Nanobody substitutions against a Shewanella nucleoside phosphorylase

A glutamate on an exposed strand stood out in this site on the pyrimidine/purine nucleoside phosphorylase of Shewanella baltica, because it offered a nanobody both its charge and its backbone. All structures and outcomes here were computed, and no affinity was measured.

Target sequence: MSLLEQVSVSKKANIYFDGKVASRSVFFADGSKQTLGVVQPGEYEFSTSQGEIMEVISGRFEVLLPETTTWQEFNEGTQFELAANVSFKIRNTAIAEYCCSYL

Starting nanobody: QLQLVESGGGLVQPGGSLRLSCEASGWTVSYYSMGWYRQAPGKQRELVAYITFNGRTNYADSVKGRFTISRDNAKNTVYLQMNSLRPEDTAIYYCAKAFVINGRLNPAYWGKGTPVTVSS

The predicted pose of the binder on its target:
């Protein structure tokens, strides 16, 4: 079990897709931000406003990286980087969780 | 249609320099990490250098201090400046559109390659 220590956590969750995706914003002393998300089974499209690193915390996602046509599997403990201003898709068949770091 | 075209290869004497260019059309290089790979006869293709979407660079130990990767977003082009060339740098050099996955460069699309021969 990994822990984020010495952080501020937003009391209000970020709710997407009618509640099928929910995340909690976490802020570090240096001003950097992460979000911790829980994702119900489904398929979702996201866009980025800044660079991100997405890490799979539990479960499994399939990911359609920007401007690609083949879904790639990401299991727990794996991660990928996204540029700002791109779109990508994720999908999962069981509840899965992520940690997104903003660059 | 997606295209990735390398140029600038050729025959050069040891100690010489070449600048390789990798021009993209149909997509924007700054949205991706971009890499240069090389493949010598009878060898596996190996990573030489890469530059991430936000400008971080990485080099194979065998080329550090001699090769420099750079990007010109206005020209949608990535460069590999190769100085102090050695016979062991002889290879076909490939440009790749890639993503960083688990801290490593993962190519998604390859150029056709440009041959470099370092020989006296």
């Amino acid at each position: 079990m990994s822990l984020l220590e010495q952080v501020s956590v937003s009391k209000k969750a970020n709710i997407y897709f009618d509640g099928k995706v929910a995340s909690r914003s976490v802020f570090f002393a240096d001003g950097s931000k992460q979000t911790l998300g829980v994702v119900q089974p489904g398929e979702y499209e996201f866009s980025t406003s800044q660079g991100e690193i997405m890490e799979v915390i539990s479960g499994r996602f399939e990911v359609l990286l920007p401007e690609t046509t083949t879904w790639q599997e990401f299991n727990e403990g794996t991660q990928f980087e996204l540029a700002a201003n791109v779109s990508f898709k994720i999908r999962n068949t069981a509840i899965a969780e992520y940690c997104c770091s903003y660059l | 249609q997606l295209q990735l075209v390398e140029s600038g290869g050729g025959l050069v004497q040891p100690g010489g320099s070449l600048r390789l260019s990798c021009e993209a059309s149909g997509w924007t290089v700054s949205y991706y990490s971009m890499g240069w790979y090389r493949q010598a006869p009878g060898k596996q293709r190996e990573l030489v250098a890469y530059i991430t979407f936000n400008g971080r660079t990485n080099y194979a130990d065998s080329v550090k201090g001699r090769f420099t990767i750079s990007r010109d977003n206005a020209k949608n082009t990535v460069y590999l400046q190769m100085n102090s060339l050695r016979p062991e740098d002889t290879a076909i050099y490939y440009c790749a559109k890639a993503f960083v996955i688990n801290g490593r460069l993962n190519p998604a699309y390859w150029g056709k390659g440009t041959p470099v021969t370092v020989s006296s």

Numbering runs sequentially along each chain, with no antibody scheme. That glutamate, target Glu81, formed a salt bridge with nanobody Arg56 in CDR2 and paired with the backbone of CDR3. Each mutant was made from the baseline, the best nanobody up to that point.

The first mutant combined Tyr32Leu in CDR1 with Phe53His in CDR2. Tyr32 had hydrogen-bonded to target Glu67 and the Pro66 backbone, while Phe53 lay against target Gly51, Glu81, Leu82, Ala83 and Leu103. The pair gave a loss in predicted affinity. No reliable pose emerged, so neither substitution could be singled out, though histidine may suit that largely nonpolar patch poorly.

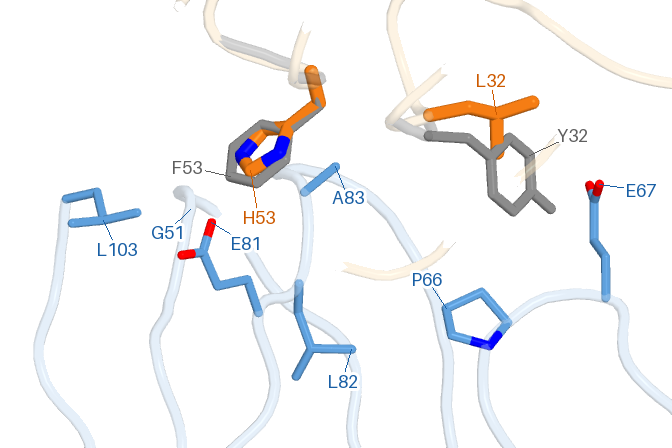
Tyr32Leu and Phe53His laid onto the earlier pose, with old side chains gray, new ones orange, and target residues including Glu67 and Ala83 blue. Here and below, any dashes link polar atoms that lie close in one sampled model; only those that persist from model to model count as bonds in the text.

Tyr31Ser in CDR1 came with Lys97Arg in CDR3. Tyr31 had rested on target Val86, and Lys97 only grazed target Glu67. Once both were made, the nanobody was predicted to grip more tightly, and this became the baseline. Ser31 just brushed target Ala83 and Val86, whereas Arg97 formed a salt bridge with Glu67, a plausible but unisolated source of the gain.

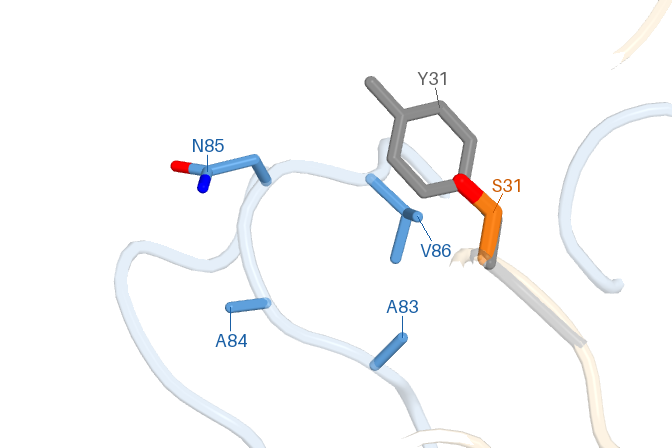
Tyr31Ser beside target Ala83, Ala84, Asn85 and Val86.

Tyr32Ser removed a side chain that still leaned on target Glu67 and hydrogen-bonded to it. The computed verdict was a gain, and the substitution was kept. Ser32 hardly reached target Ala83, but nanobody Arg97 acquired a hydrogen bond to the target's Pro66 backbone. Removing the ring may have let the arginine settle against that loop.

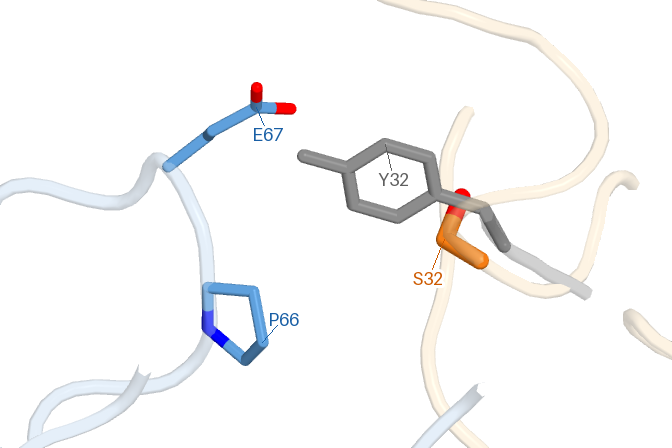
Tyr32Ser beside target Pro66 and Glu67.

Phe99Tyr added a hydroxyl to a CDR3 ring seated against target Leu65, Pro66 and Thr68. In the predictions it fell far below the baseline. Tyr99 still met Leu65 and Thr68, and hydrogen-bonded to the Pro66 backbone in place of packing there. That bond perhaps failed to repay the cost of desolvating and accommodating the hydroxyl.

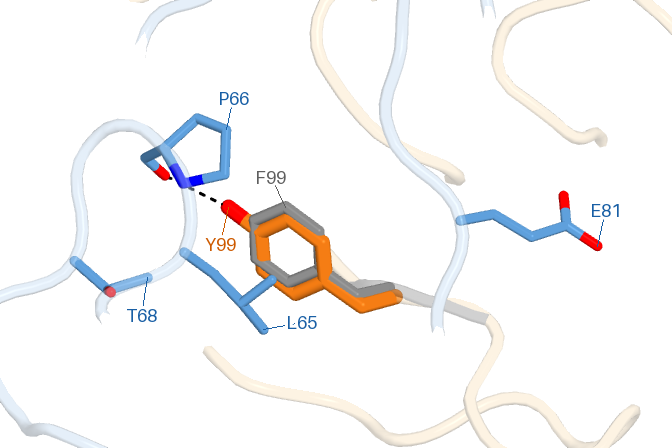
Phe99Tyr with target Leu65, Pro66 and Thr68.

Phe99Ile and Ile101Arg changed that same ring and the CDR3 isoleucine lying on target Phe74. This mutant probably bound much less strongly. It could not be placed with confidence, but losing an aromatic face and bringing charge to a hydrophobic contact could each have been costly.

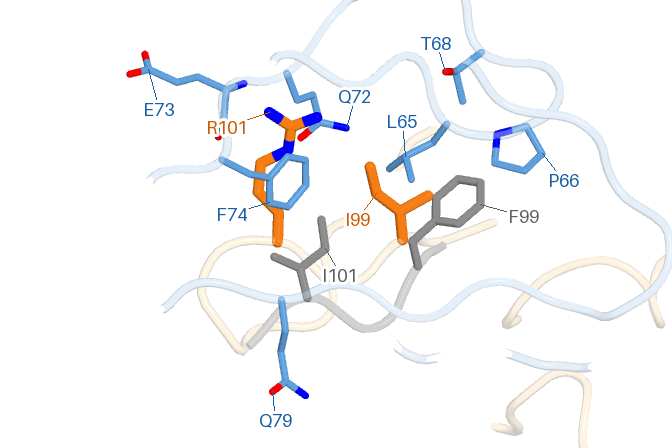
Phe99Ile and Ile101Arg laid onto the earlier pose, near target Leu65, Pro66 and Phe74.

Val100Ile and Asn102Trp altered the CDR3 stretch paired with the target strand. Val100 had packed against target Glu81 and Asn102 against target Thr78, with main-chain hydrogen bonds to target Glu81 and Gln79 respectively. The result was a large loss of predicted affinity. The pose was uncertain; tryptophan's bulk may have disrupted the pairing, though isoleucine could have contributed.

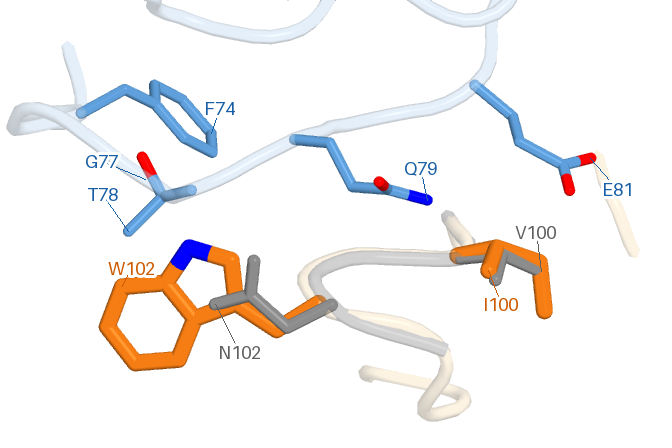
Val100Ile and Asn102Trp with target Thr78, Gln79 and Glu81.

Phe53Ser took the CDR2 ring off target Gly51, Leu82, Ala83 and Leu103. With serine there, the modelled grip was far looser than the baseline's. Ser53 retained only Ala83, and nanobody Val100 lost its packing against target Glu81. Serine was presumably too small and polar to cover the patch.

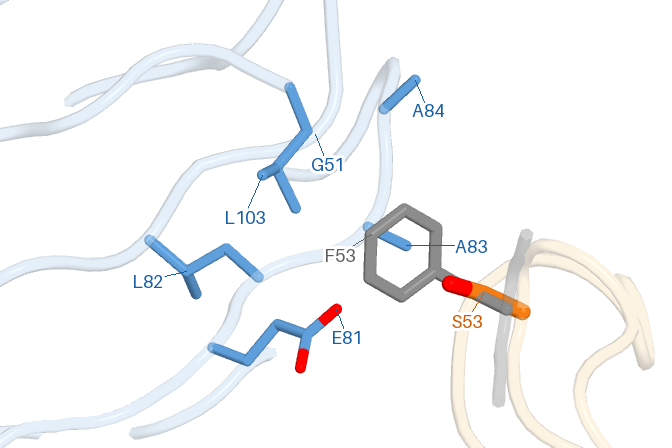
Phe53Ser with target Gly51, Leu82, Ala83 and Leu103.

Thr28Ser in CDR1 was paired with Val100Leu. Thr28 had no lasting target contact, while Val100 sat against target Glu81. The computed verdict was a gain, and both were carried forward. Ser28 stayed free, and Leu100 preserved the packing and backbone bond, while nanobody Phe53 traded target Leu82 for Glu81. Leucine may have fitted better over the glutamate, but its effect was not isolated.

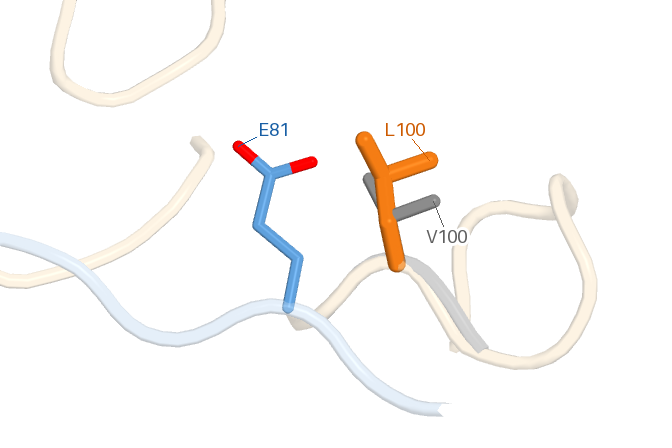
Val100Leu beside target Glu81.

Phe53Gly deleted the side chain now covering target Gly51, Glu81, Ala83 and Leu103. Its predicted standing was far below the baseline. No dependable pose was found, and as with serine, the likely cause was the loss of buried nonpolar surface.

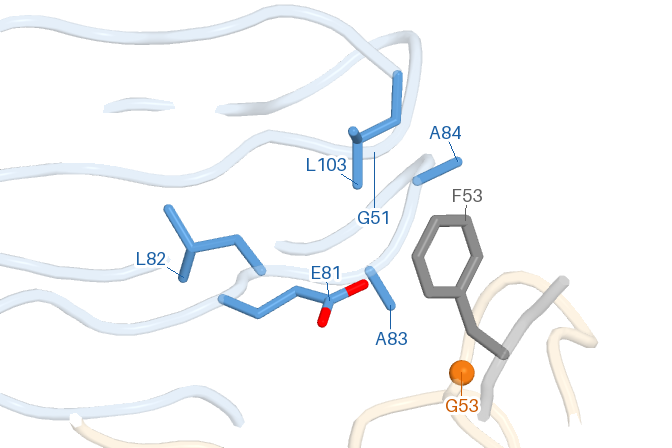
Phe53Gly with target Gly51, Glu81, Ala83 and Leu103.

Arg97His replaced the arginine that held target Glu67 and the Pro66 backbone. The mutant probably bound less strongly. His97 only skimmed those residues, with neither salt bridge nor hydrogen bond, as might be expected of a shorter, mostly neutral side chain.

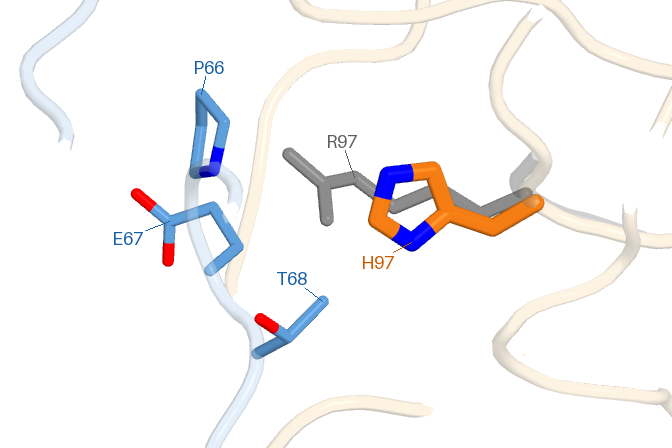
Arg97His with target Pro66, Glu67 and Thr68.

Ser32Ile came with Asn102Asp. Ser32 had lightly touched target Ala83, and Asn102 had engaged target Thr78 and the Gln79 backbone. Predicted affinity dropped sharply. The nanobody adopted a different pose, with Ile32 making no stable contact and Asp102 hydrogen-bonding to target residues including Asn14, Tyr16, Ser23 and Tyr98. Aspartate lacks the amide donor of asparagine, which may have undermined the original arrangement.

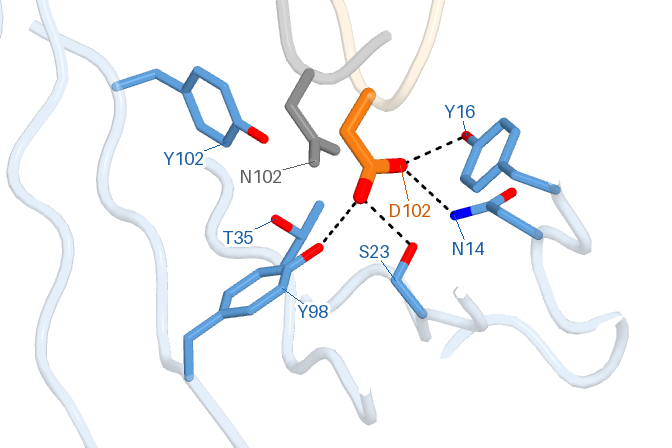
Asn102Asp with the old binder laid onto the new pose, near target Asn14, Tyr16, Ser23 and Tyr98.

Ile101Phe put a ring where isoleucine had met target Phe74. Once it was made, the nanobody was expected to hold far more loosely. There was no trustworthy pose to inspect, but the ring may have been too large for the space.

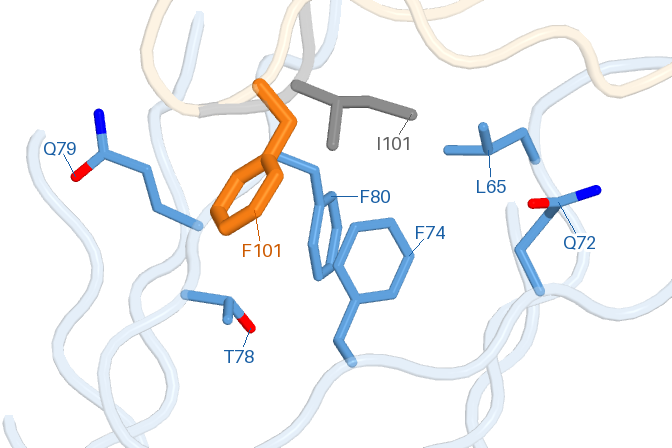
Ile101Phe with target Leu65, Phe74 and Phe80.

Trp27Arg in CDR1 accompanied Leu100Glu. Trp27 had grazed target Glu67, and Leu100 lay along target Glu81. The computed verdict was a large loss. The pose was unresolved; repulsion between the new glutamate and Glu81 seemed plausible, although losing the tryptophan could also have mattered.

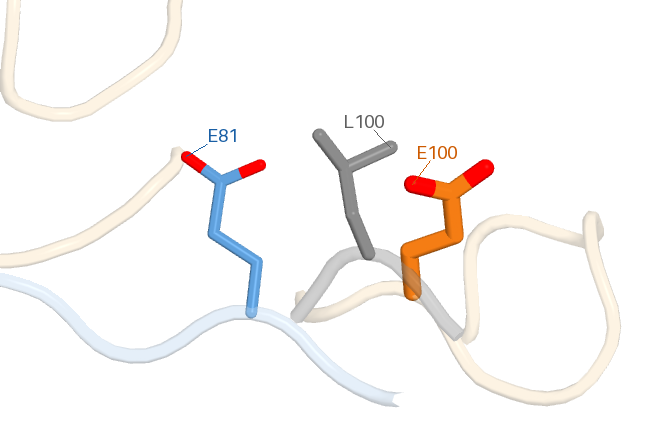
Leu100Glu laid onto the earlier pose, beside target Glu81.

Ser31Thr and Ala108Ser changed peripheral residues, Ser31 brushing target Glu67, Ala83 and Val86, and Ala108 in CDR3 brushing target Thr68. The pair underperformed the baseline in the predictions. Thr31 settled on Val86, Ser108 had no steady partner, and nanobody Arg97 moved its hydrogen bond from the target's Pro66 backbone to that of Glu67. These shifts did not clearly explain the loss.

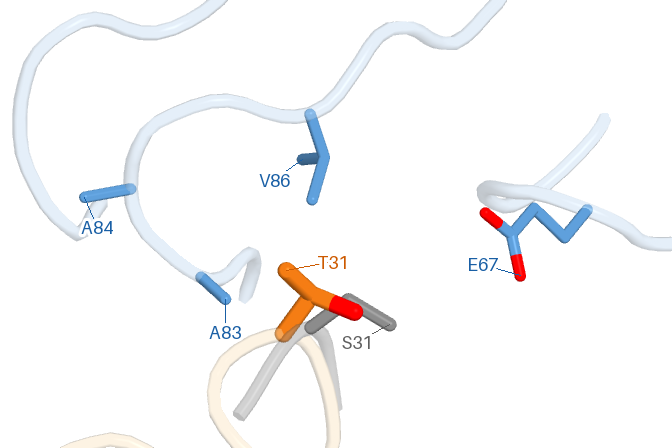
Ser31Thr with target Glu67, Ala83 and Val86.

Thr52Pro in CDR2 was combined with Phe99Met. Thr52 had scarcely reached target Glu81, while Phe99 rested on target Leu65, Pro66 and Thr68. This mutant probably bound far less strongly, and its placement was unreliable. Proline might have distorted CDR2, or methionine might have replaced the flat ring poorly.

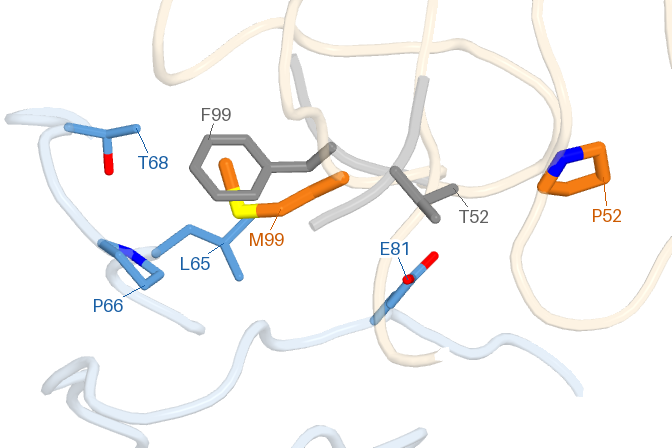
Thr52Pro and Phe99Met with target Leu65, Pro66, Thr68 and Glu81.

Phe53Leu and Leu100Tyr changed side chains that both met target Glu81, with Phe53 also covering target Gly51, Ala83 and Leu103. Together they brought a large fall in predicted affinity. Without a credible pose, too little bulk at the first position could not be distinguished from too much at the second.

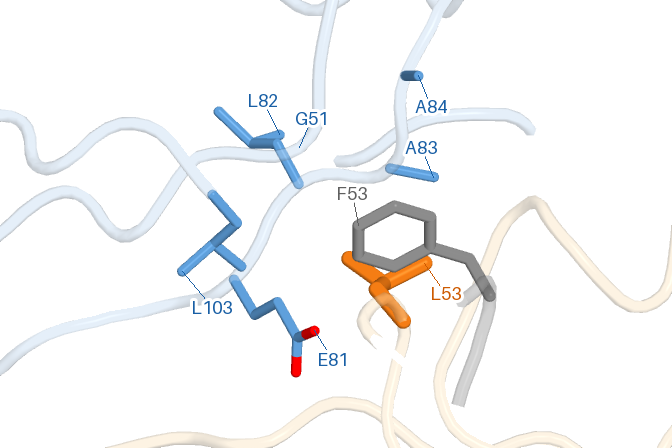
Phe53Leu with target Gly51, Glu81, Ala83 and Leu103.

Ile101Leu moved the branch point of the side chain on target Phe74. With leucine in place, the modelled grip loosened. Leu101 kept Phe74 and also reached target Phe80, so the contacts alone did not explain the result. Isoleucine's beta branch may better support the extended CDR3 backbone.

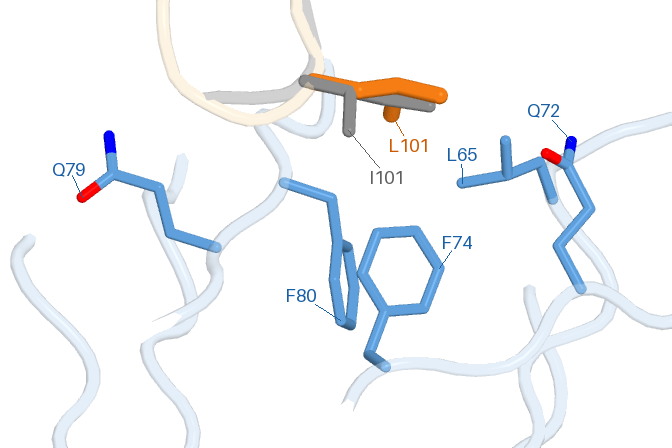
Ile101Leu with target Leu65, Phe74 and Phe80.

Arg97Lys restored lysine where arginine had bonded to target Glu67 and the Pro66 backbone. The computed verdict was a loss. Lys97 kept the salt bridge but not the backbone bond, while nanobody Trp27 gained packing against Glu67 and nanobody Tyr109 a hydrogen bond to its backbone. This isolated comparison suggested that arginine's reach and hydrogen bonding mattered beyond its charge.

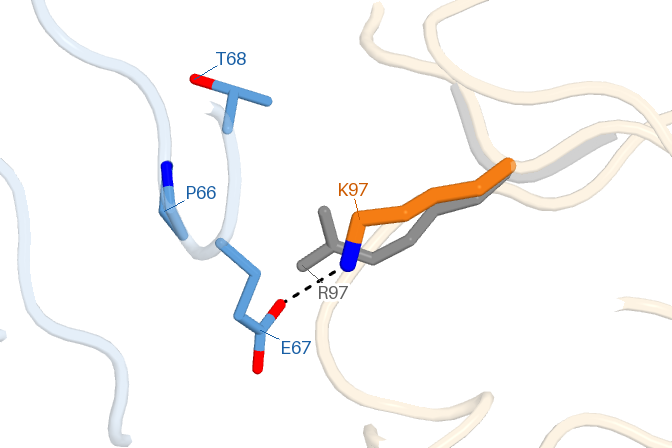
Arg97Lys with target Pro66, Glu67 and Thr68.

The best design therefore carried Thr28Ser, Tyr31Ser, Tyr32Ser, Lys97Arg and Val100Leu. It ranked far above the start in the predictions, with a confidently modelled interface.

Final nanobody: QLQLVESGGGLVQPGGSLRLSCEASGWSVSSSSMGWYRQAPGKQRELVAYITFNGRTNYADSVKGRFTISRDNAKNTVYLQMNSLRPEDTAIYYCARAFLINGRLNPAYWGKGTPVTVSS

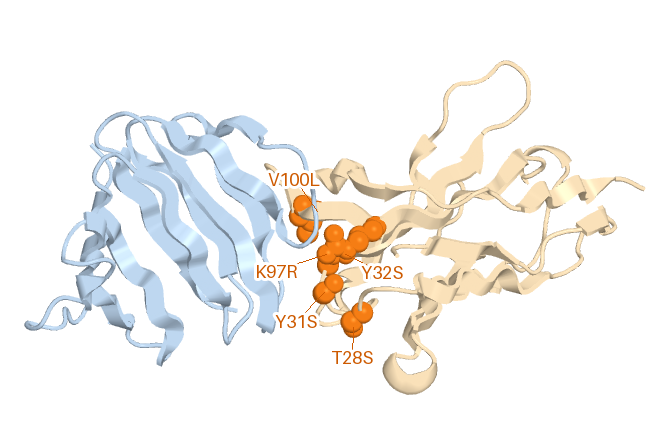
The final complex, with the target pale blue, the nanobody pale orange, and side chains that differ from the start as orange spheres.

Against this target, the predictions favored a CDR3 that paired its backbone with target Gln79 and Glu81 and presented closely fitted side chains. Phe99 lay on target Leu65, Pro66 and Thr68, Leu100 on target Glu81, Ile101 on target Phe74, and the neutral Asn102 by target Thr78 and Gln79. They also favored a phenyl ring at nanobody position 53, over target Gly51, Ala83 and Leu103, and arginine at 97 for target Glu67 and the Pro66 backbone, with a small residue at nanobody position 32. Nanobody Arg56 retained its salt bridge to target Glu81 but was never varied.

On the nanobody, the predictions argued against shrinking Phe53, adding a hydroxyl to Phe99, reshaping Ile101, or replacing Arg97 with histidine or lysine. Acidic or aromatic residues at 100 and 102 also fared badly, although they were tested only alongside other substitutions.